Designing a minibinder for a TrkA C-terminal domain-containing protein from Halobacteria

Target sequence: MLSLAAVNGRMLASIVLEEEILSPGTQLKLVRTTALGAVGTSLADADIRNRTGCTVVAAERDGKVVTNPEASFVVEADDELVVAGTDENISRFQRQFVS

Starting binder sequence: SDEELFEVFTKKVSILRQLIDLAKDIPDKADRQRNLDAIGAQMNKAYNRYMRAVSPGAKEDRRKAAEMRKSVFEDIEAAAQ

Here is the predicted structure of the unmutated complex.
């Protein structure tokens, strides 16, 4: 039996990402990623939109999905974030917060 | 359960609204419209999946879902200008 949060996160990410990948001409992508470089900081303090152009649209923690996390949301090491942006935005995010 | 189905649906809607907000920043009108069309397709897919799965007796949640879908398409139209 799958938890509600695990079902939500996997279904939402899979459906939207598959459609974005398969849709010709779309620029916006959704990527699930860790953000070890932001661990211990709030989304406000990480300033992700200004630094990368990306928006954090959801976070998955312990199988639970929080959509539209508040600016006060503090990133933890085991969090998986769902990040939206162009390929260039996502590359900037990965360089600054993932590696 | 009907409650779980509605929760999944509303989380999908929340993500789609944030994608619409990002699409507004795409300067080329044709590119913006292509992204908005993809978002609309996802809205309809999520809505149809919810409506097929939820009990006919869940009248308030079904009404709310229809209003959410309508609101998303209104936001899409506004973002396309």
């Amino acid at each position: 039996m799958l938890s509600l949060a695990a079902v939500n996160g996997r279904m939402l990410a899979s459906i939207v990402l598959e459609e974005e990948i398969l849709s010709p001409g779309t620029q916006l992508k959704l990527v699930r990623t860790t953000a070890l470089g932001a661990v211990g900081t709030s989304l406000a303090d990480a300033d992700i939109r200004n630094r990368t152009g990306c928006t954090v649209v959801a976070a998955e923690r312990d199988g639970k999905v929080v959509t539209n996390p508040e600016a006060s949301f503090v990133v933890e090491a085991d969090d998986e974030l769902v990040v939206a942006g162009t390929d260039e935005n996502i590359s900037r995010f990965q360089r600054q917060f993932v590696s | 359960s009907d409650e779980e189905l509605f929760e999944v649906f509303t989380k999908k809607v929340s993500i789609l609204r944030q994608l619409i907000d990002l699409a507004k920043d795409i300067p080329d009108k044709a590119d913006r419209q292509r992204n908005l069309d993809a978002i609309g397709a996802q809205m309809n897919k999520a809505y149809n999946r919810y409506m097929r799965a939820v009990s006919p007796g869940a009248k308030e949640d079904r009404r709310k879902a229809a209003e959410m879908r309508k609101s998303v398409f209104e936001d899409i139209e506004a973002a396309a200008q």

All structures here, and every gain or loss in binding, are computed predictions that no experiment has checked.

Round 1. How does the starting binder, our baseline, respond to K to G at position 11, I to L at position 15, A to G at position 23 and D to H at position 25? On the target, K11 hydrogen-bonds to the V65 backbone and packs on T67, I15 contacts V57 and T67, A23 grazes L28, and D25 forms a salt bridge with R49. Prediction: The modelled interaction gets much weaker, with no reliable pose. The glycines may loosen the first helix, while histidine gives up a negative charge.

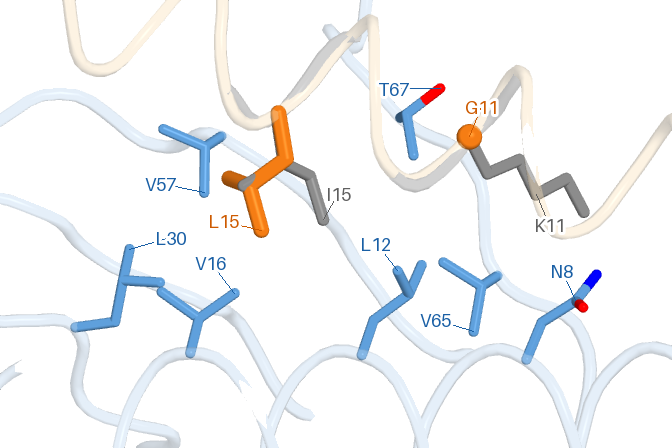
I to L at position 15 and K to G at position 11, overlaid on the earlier pose near target V57, V65 and T67, with old side chains gray, new ones orange and target residues blue. In every panel, a dashed line is a polar contact in that particular model; the discussion ignores those that don't recur across predictions.

Round 2. What about K to W at position 11, Q to A at position 18, A to F at position 23 and N to Y at position 35? Binder K11 and A23 sit as before, while Q18 hydrogen-bonds to the target's backbone at V57, and N35 at Q27 and L28. Prediction: The modelled interaction weakens sharply, and the binder cannot be placed with confidence. Lost hydrogen bonds and crowding by aromatic rings are both plausible causes.

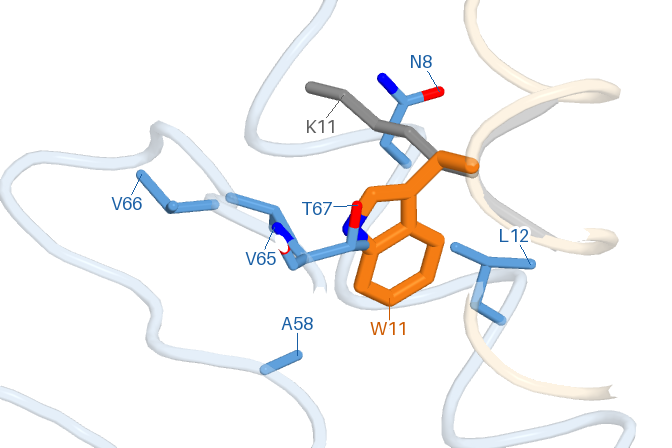
K to W at position 11, overlaid on the earlier pose near target V65 and T67.

Round 3. What follows from L to V at position 22 and Q to M at position 42? Binder L22 nestles among target L28, R49, T55 and A84; Q42 only brushes target E19. Prediction: A much weaker modelled interaction results, without a dependable pose. Valine may be too short to fill leucine's place.

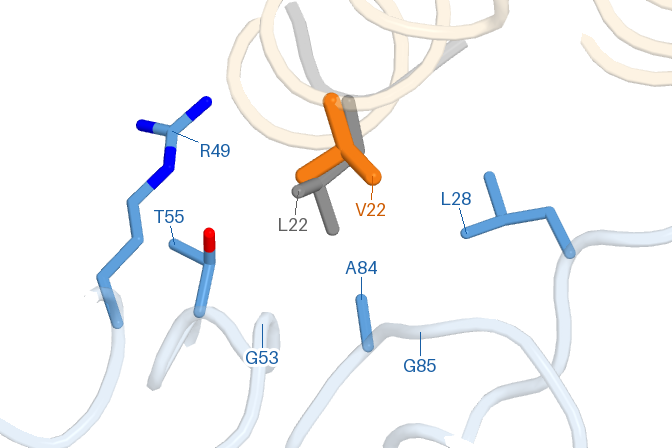
L to V at position 22, near target L28, R49, T55 and A84.

Round 4. What do V to I at position 8 and D to Q at position 31 do? Binder V8 has no consistent partner, and D31 hydrogen-bonds to target Q27. Prediction: The modelled interaction is essentially unchanged, so the baseline stays. I8 reaches target M11, while Q31 only skims target G25 and Q27. A small gain may offset a small loss.

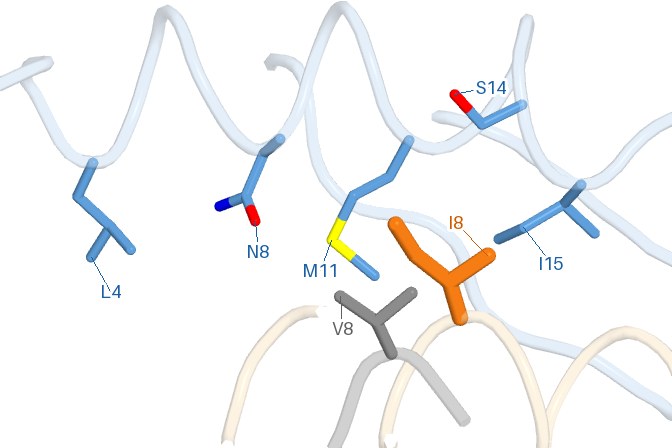
V to I at position 8, near target M11.

Round 5. How does the binder take E to K at position 7, K to L at position 12 and I to V at position 26? On the target, E7 grazes L4 and N8, K12 rests on I15, and the loop residue I26 brushes Q27 and L28. Prediction: The modelled interaction gets far weaker, and the pose is uncertain. These light contacts do not explain so large a drop.

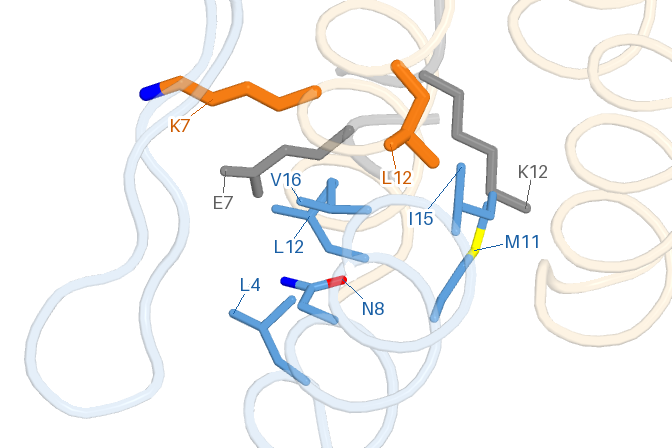
K to L at position 12 and E to K at position 7, near target L4, N8 and I15.

Round 6. What happens with E to A at position 7, I to L at position 15 and R to G at position 49? Binder E7 lightly touches target L4 and N8, and binder I15 lies against target V57 and T67. The binder's R49 has no regular partner. Prediction: The modelled interaction becomes much weaker, with no trustworthy placement. Leucine branches differently from isoleucine and may fit poorly, and glycine could destabilize the second helix.

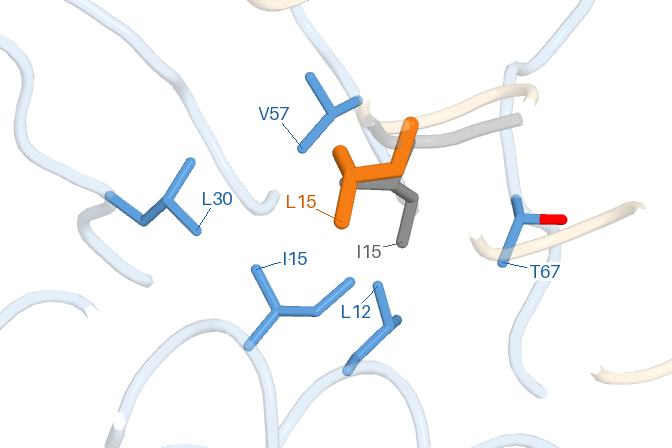
I to L at position 15, near target V57 and T67.

Round 7. What comes of K to E at position 12, A to S at position 38 and A to S at position 41? Binder K12 packs on target I15, A38 grazes target S23 and T26, and A41 makes no steady contact. Prediction: The modelled interaction gets stronger, and all three mutations enter the baseline. In a shifted pose, E12 meets target L4, S38 contacts target L17 and hydrogen-bonds to the E18 backbone, and S41 skims that glutamate. Binder D31 and N35 trade target Q27 for T26, and binder Q42 bonds to the target's V16 backbone. This new hydrogen bonding may account for the gain.

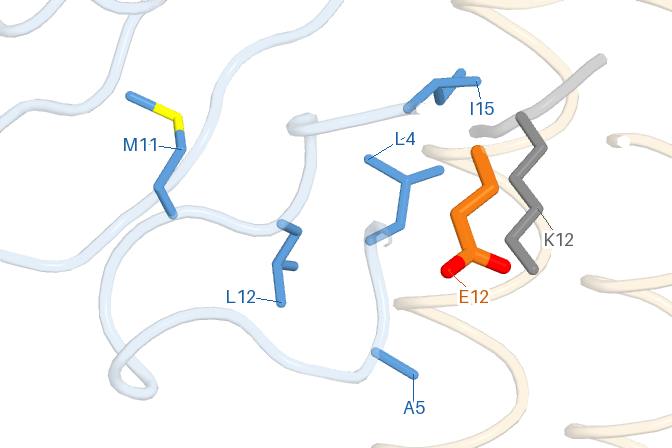
K to E at position 12, near target L4 and I15.

Round 8. What is the effect of D to S at position 31, R to S at position 34 and R to M at position 49? Binder D31 and R34 both hydrogen-bond to the target's T26 backbone, and R34 also to S23. Binder R49 has no steady partner. Prediction: The modelled interaction weakens, and the baseline stays. S31 still bonds to target T26, S34 merely rests on target I21, and M49 finds no partner. Serine probably lacks the reach to replace arginine's bonds.

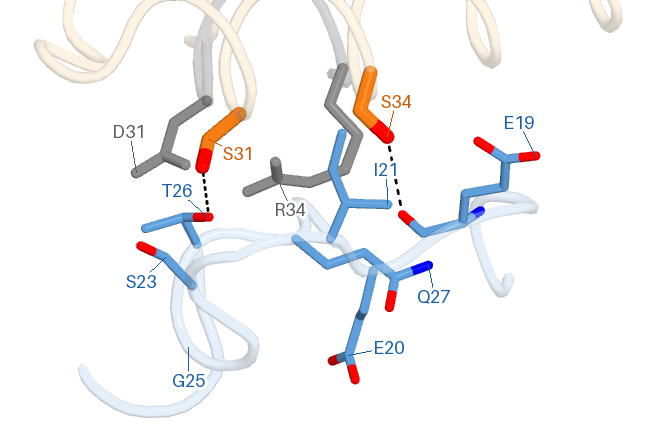
R to S at position 34 and D to S at position 31, near target I21, S23 and T26.

Round 9. How about I to L at position 15, D to E at position 31, R to F at position 34 and S to T at position 38? Binder I15 packs on target I15, V57 and T67. Binder D31 and R34 bond to target T26, and S38 to the target's E18 backbone. Prediction: The modelled interaction is far weaker. The pose moves, putting L15 on target L30 and V57. E31 still bonds to target T26, F34 only packs on target S23 and Q27, and T38 loses contact. Hydrogen bonds to the target backbone at V16, V57 and V65 also vanish, suggesting that both helices sit less well.

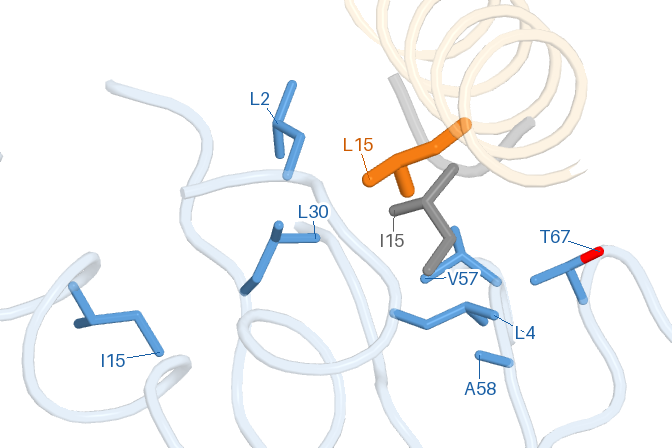
I to L at position 15, near target L30, V57 and T67.

Round 10. What do E to V at position 12 and A to I at position 23 bring? Binder E12 contacts target L4, and A23 grazes target L28. Prediction: The modelled interaction gets much weaker, with no convincing pose. Both new side chains branch close to the backbone, which may strain the helix.

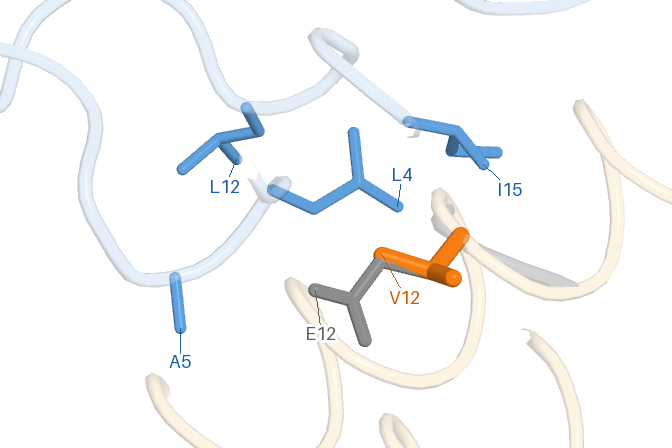
E to V at position 12, overlaid on the earlier pose near target L4 and I15.

Round 11. What if E to V at position 12 comes with R to F at position 49? Binder E12 lies on target L4, while binder R49 has no lasting contact. Prediction: The modelled interaction gets weaker, so neither is kept. V12 packs on target L12 and F49 on target M11, but binder S38 and Q42 lose their bonds to the target backbone. The added nonpolar contact apparently fails to compensate.

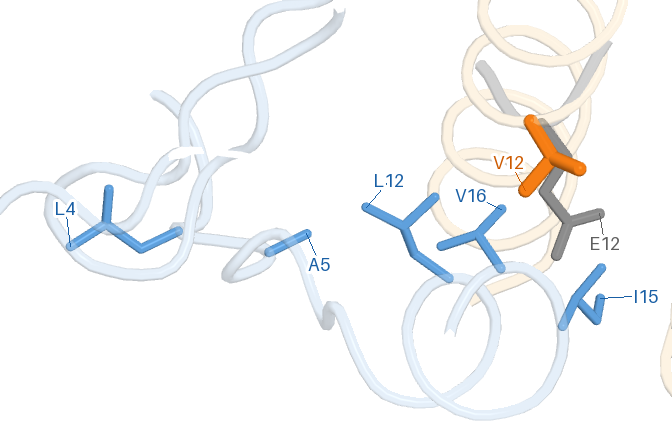
E to V at position 12, near target L4 and L12.

Round 12. Where do E to K at position 12, S to M at position 14 and L to N at position 22 lead? On the target, E12 touches L4, S14 hydrogen-bonds to T67, and L22 packs on L28, T55 and A84. Prediction: The modelled interaction weakens greatly, leaving the pose unresolved. Methionine lacks serine's hydroxyl, and polar asparagine probably suits the largely nonpolar hollow poorly.

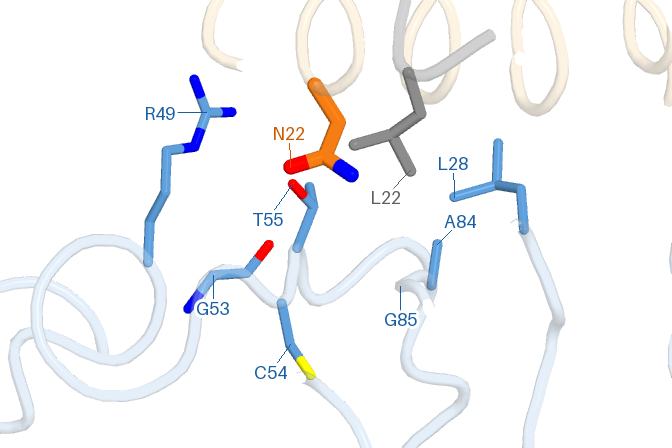
L to N at position 22, near target L28, T55 and A84.

Round 13. What results from I to V at position 26, R to K at position 34 and K to S at position 45? On the target, I26 packs on T26 and L28, R34 bonds to S23 and T26, and K45 forms a salt bridge with E18. Prediction: The modelled interaction is weaker, and the baseline holds. V26 barely reaches target T26, K34 skims target L22 and S23, and S45 has no partner. Each side chain is shorter, which likely costs contact.

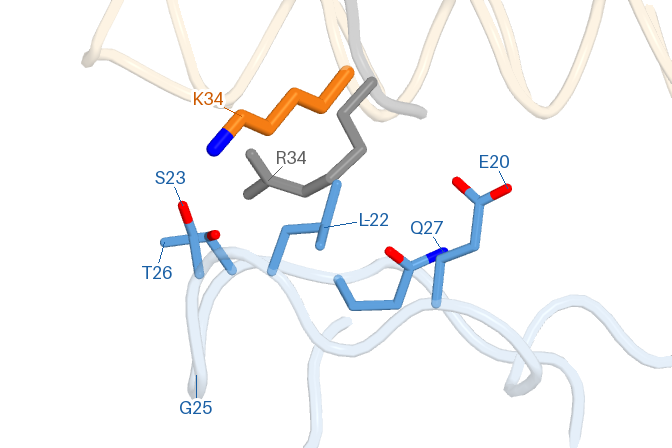
R to K at position 34, near target L22, S23 and T26.

Round 14. How do L to E at position 19 and R to K at position 34 fare? Binder L19 packs on target L17, and R34 hydrogen-bonds to target S23 and T26. Prediction: A far weaker modelled interaction follows, with no credible pose. Placing a charge against a nonpolar surface is probably costly, and lysine may not reproduce arginine's bonds.

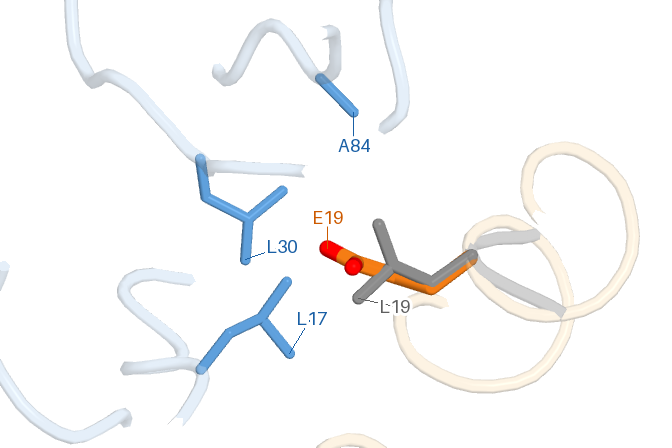
L to E at position 19, overlaid on the earlier pose near target L17, L30 and A84.

Round 15. What about E to K at position 12, I to V at position 20, Q to R at position 42 and A to E at position 53? Binder E12 touches target L4, and Q42 lies along target I15, V16 and L17, bonding to the V16 backbone. Binder I20 and A53 make no regular contact. Prediction: The modelled interaction strengthens, and all four join the baseline. The pose shifts: K12 packs on target M11 and I15, R42 meets target E19, and V20 and E53 remain without partners. Binder S38 loses its backbone bond, but binder V8 and K11 gain target M11, and binder I15 gains target L30. Fuller packing along the first helix may help, as may positive charge near the target's glutamates.

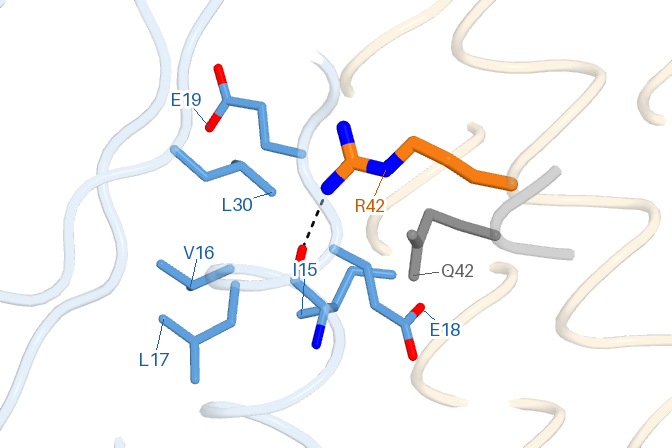
Q to R at position 42, near target V16, E18 and E19.

Round 16. What happens with E to Q at position 4, L to V at position 22 and S to A at position 38? On the target, E4 contacts L4, L22 packs on L28, T55 and A84, and S38 brushes E20 and L22. Prediction: The modelled interaction gets much weaker. Q4 keeps target L4 and A38 rests on target L22, but V22 no longer reaches target A84. Binder I15 also loses target L30 and V57. A new salt bridge from binder R49 to target E18 seems unable to offset the poorer central packing.

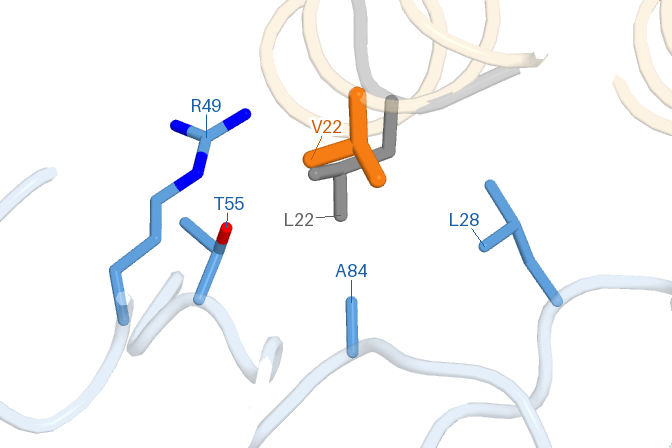
L to V at position 22, near target L28, T55 and A84.

Round 17. What follows from V to K at position 8, I to L at position 15, L to N at position 19 and R to S at position 42? On the target, V8 contacts M11, the binder's I15 packs on I15, L30, V57 and T67, L19 meets L30, and R42 touches E19. Prediction: The modelled interaction weakens severely, and no pose is reliable. Polar groups at positions 8 and 19, with a reshaped position 15, probably disrupt the helix's nonpolar face.

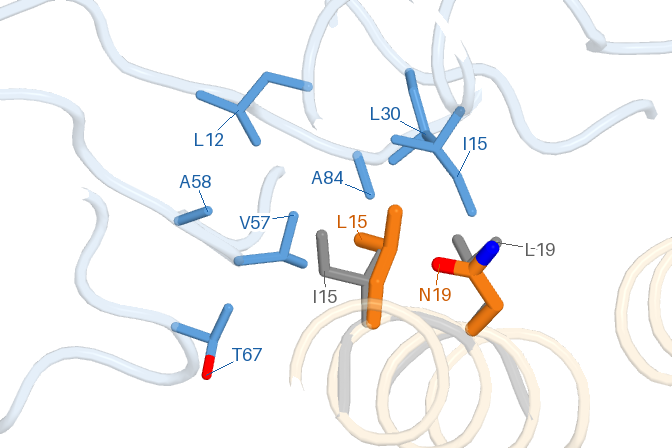
I to L at position 15 and L to N at position 19, overlaid on the earlier pose near target L30, V57 and T67.

Round 18. What do K to L at position 11 and R to K at position 17 do? Binder K11 packs on target M11 and T67 and bonds to the V65 backbone; R17 has no steady partner. Prediction: The modelled interaction gets stronger, and both are carried forward. L11 settles among target L4, L12, I15, V65 and T67, while K17 remains unpartnered. Binder D21 gains a salt bridge to target R49, though binder V8 and K12 lose target M11. Leucine likely suits this nonpolar patch better than tiny glycine, bulky tryptophan or charged lysine, but it is not tested alone.

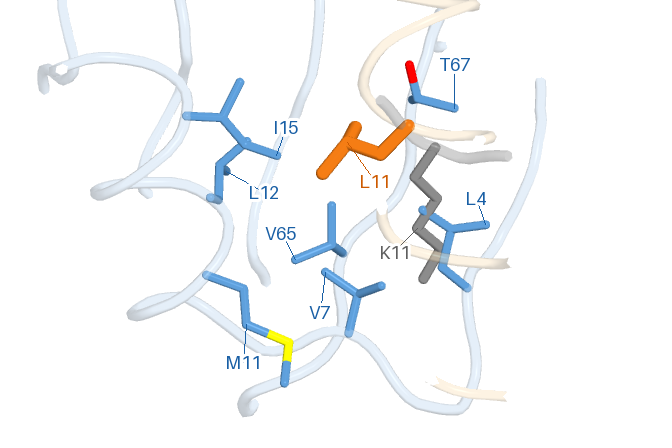
K to L at position 11, near target L4, L12, I15, V65 and T67.

Round 19. How does the baseline respond to E to K at position 3, E to Q at position 7 and Q to N at position 18? On the target, E3 grazes A6, E7 hydrogen-bonds to the backbone of A5 and A6, and Q18 bonds to that of V57. Prediction: The modelled interaction becomes far weaker. K3 loses contact, Q7 only packs on target A6, and N18 bonds to target N68 instead. Binder S14 also lets go of target T67. The lost backbone bonds probably outweigh a new salt bridge between binder R42 and target E19.

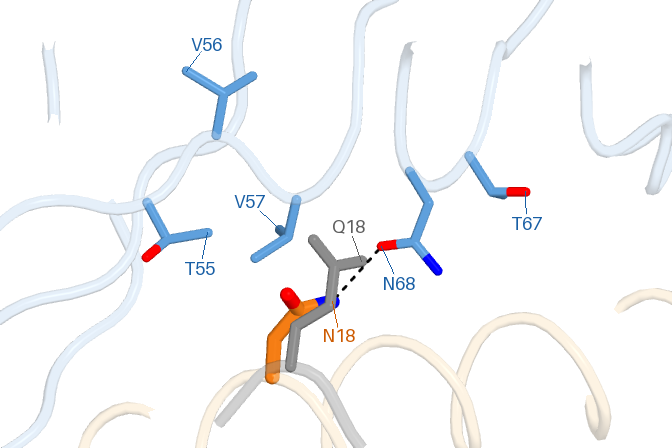
Q to N at position 18, near target V57, T67 and N68.

The best design is the baseline from round 18, with a confident pose and a far stronger modelled interaction than the start. It carries K to L at position 11, R to K at position 17, I to V at position 20, A to S at positions 38 and 41, Q to R at position 42 and A to E at position 53. Position 12 has returned to K.

Final binder sequence: SDEELFEVFTLKVSILKQLVDLAKDIPDKADRQRNLDSIGSRMNKAYNRYMREVSPGAKEDRRKAAEMRKSVFEDIEAAAQ

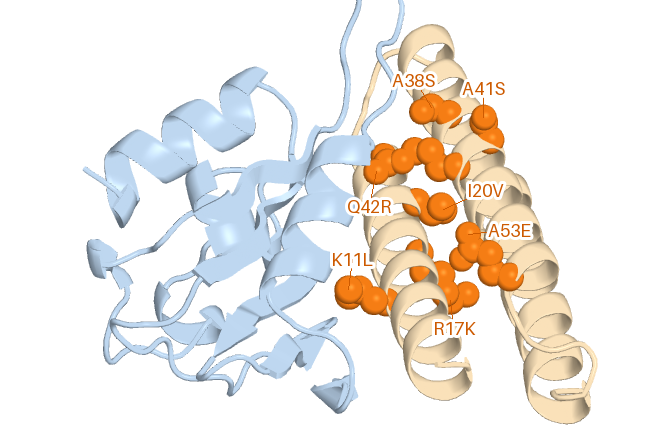
The final complex, with the target pale blue, the binder pale orange and side chains that differ from the start as orange spheres.

What does this target want from a binder? Mutations always come in groups here, so lessons about single positions are inferences. The predictions favor a first helix with well-fitted aliphatic side chains: L11 in the target patch around L4, L12 and V65, I15 on target L30 and V57, L19 on target L28, and L22 among target L28, T55 and A84.

Around this core, they favor polar groups of the right reach. Binder E7 bonds to the target backbone at A5 and A6, S14 to target T67, and Q18 to the target's V57 backbone, while D21 and D25 pair with target R49. Binder I26, D31 and N35 hold the target loop around T26, and binder K12 and K45 pair with target E18 and E20.

The predictions argue against glycine or tryptophan at binder position 11, polar residues at 19 or 22, and shortening 18 or 22. Even conservative swaps deserve caution: every variant with leucine at 15, or without arginine at 34, has a weaker modelled interaction than its baseline, although R34 is not among the final design's main contacts.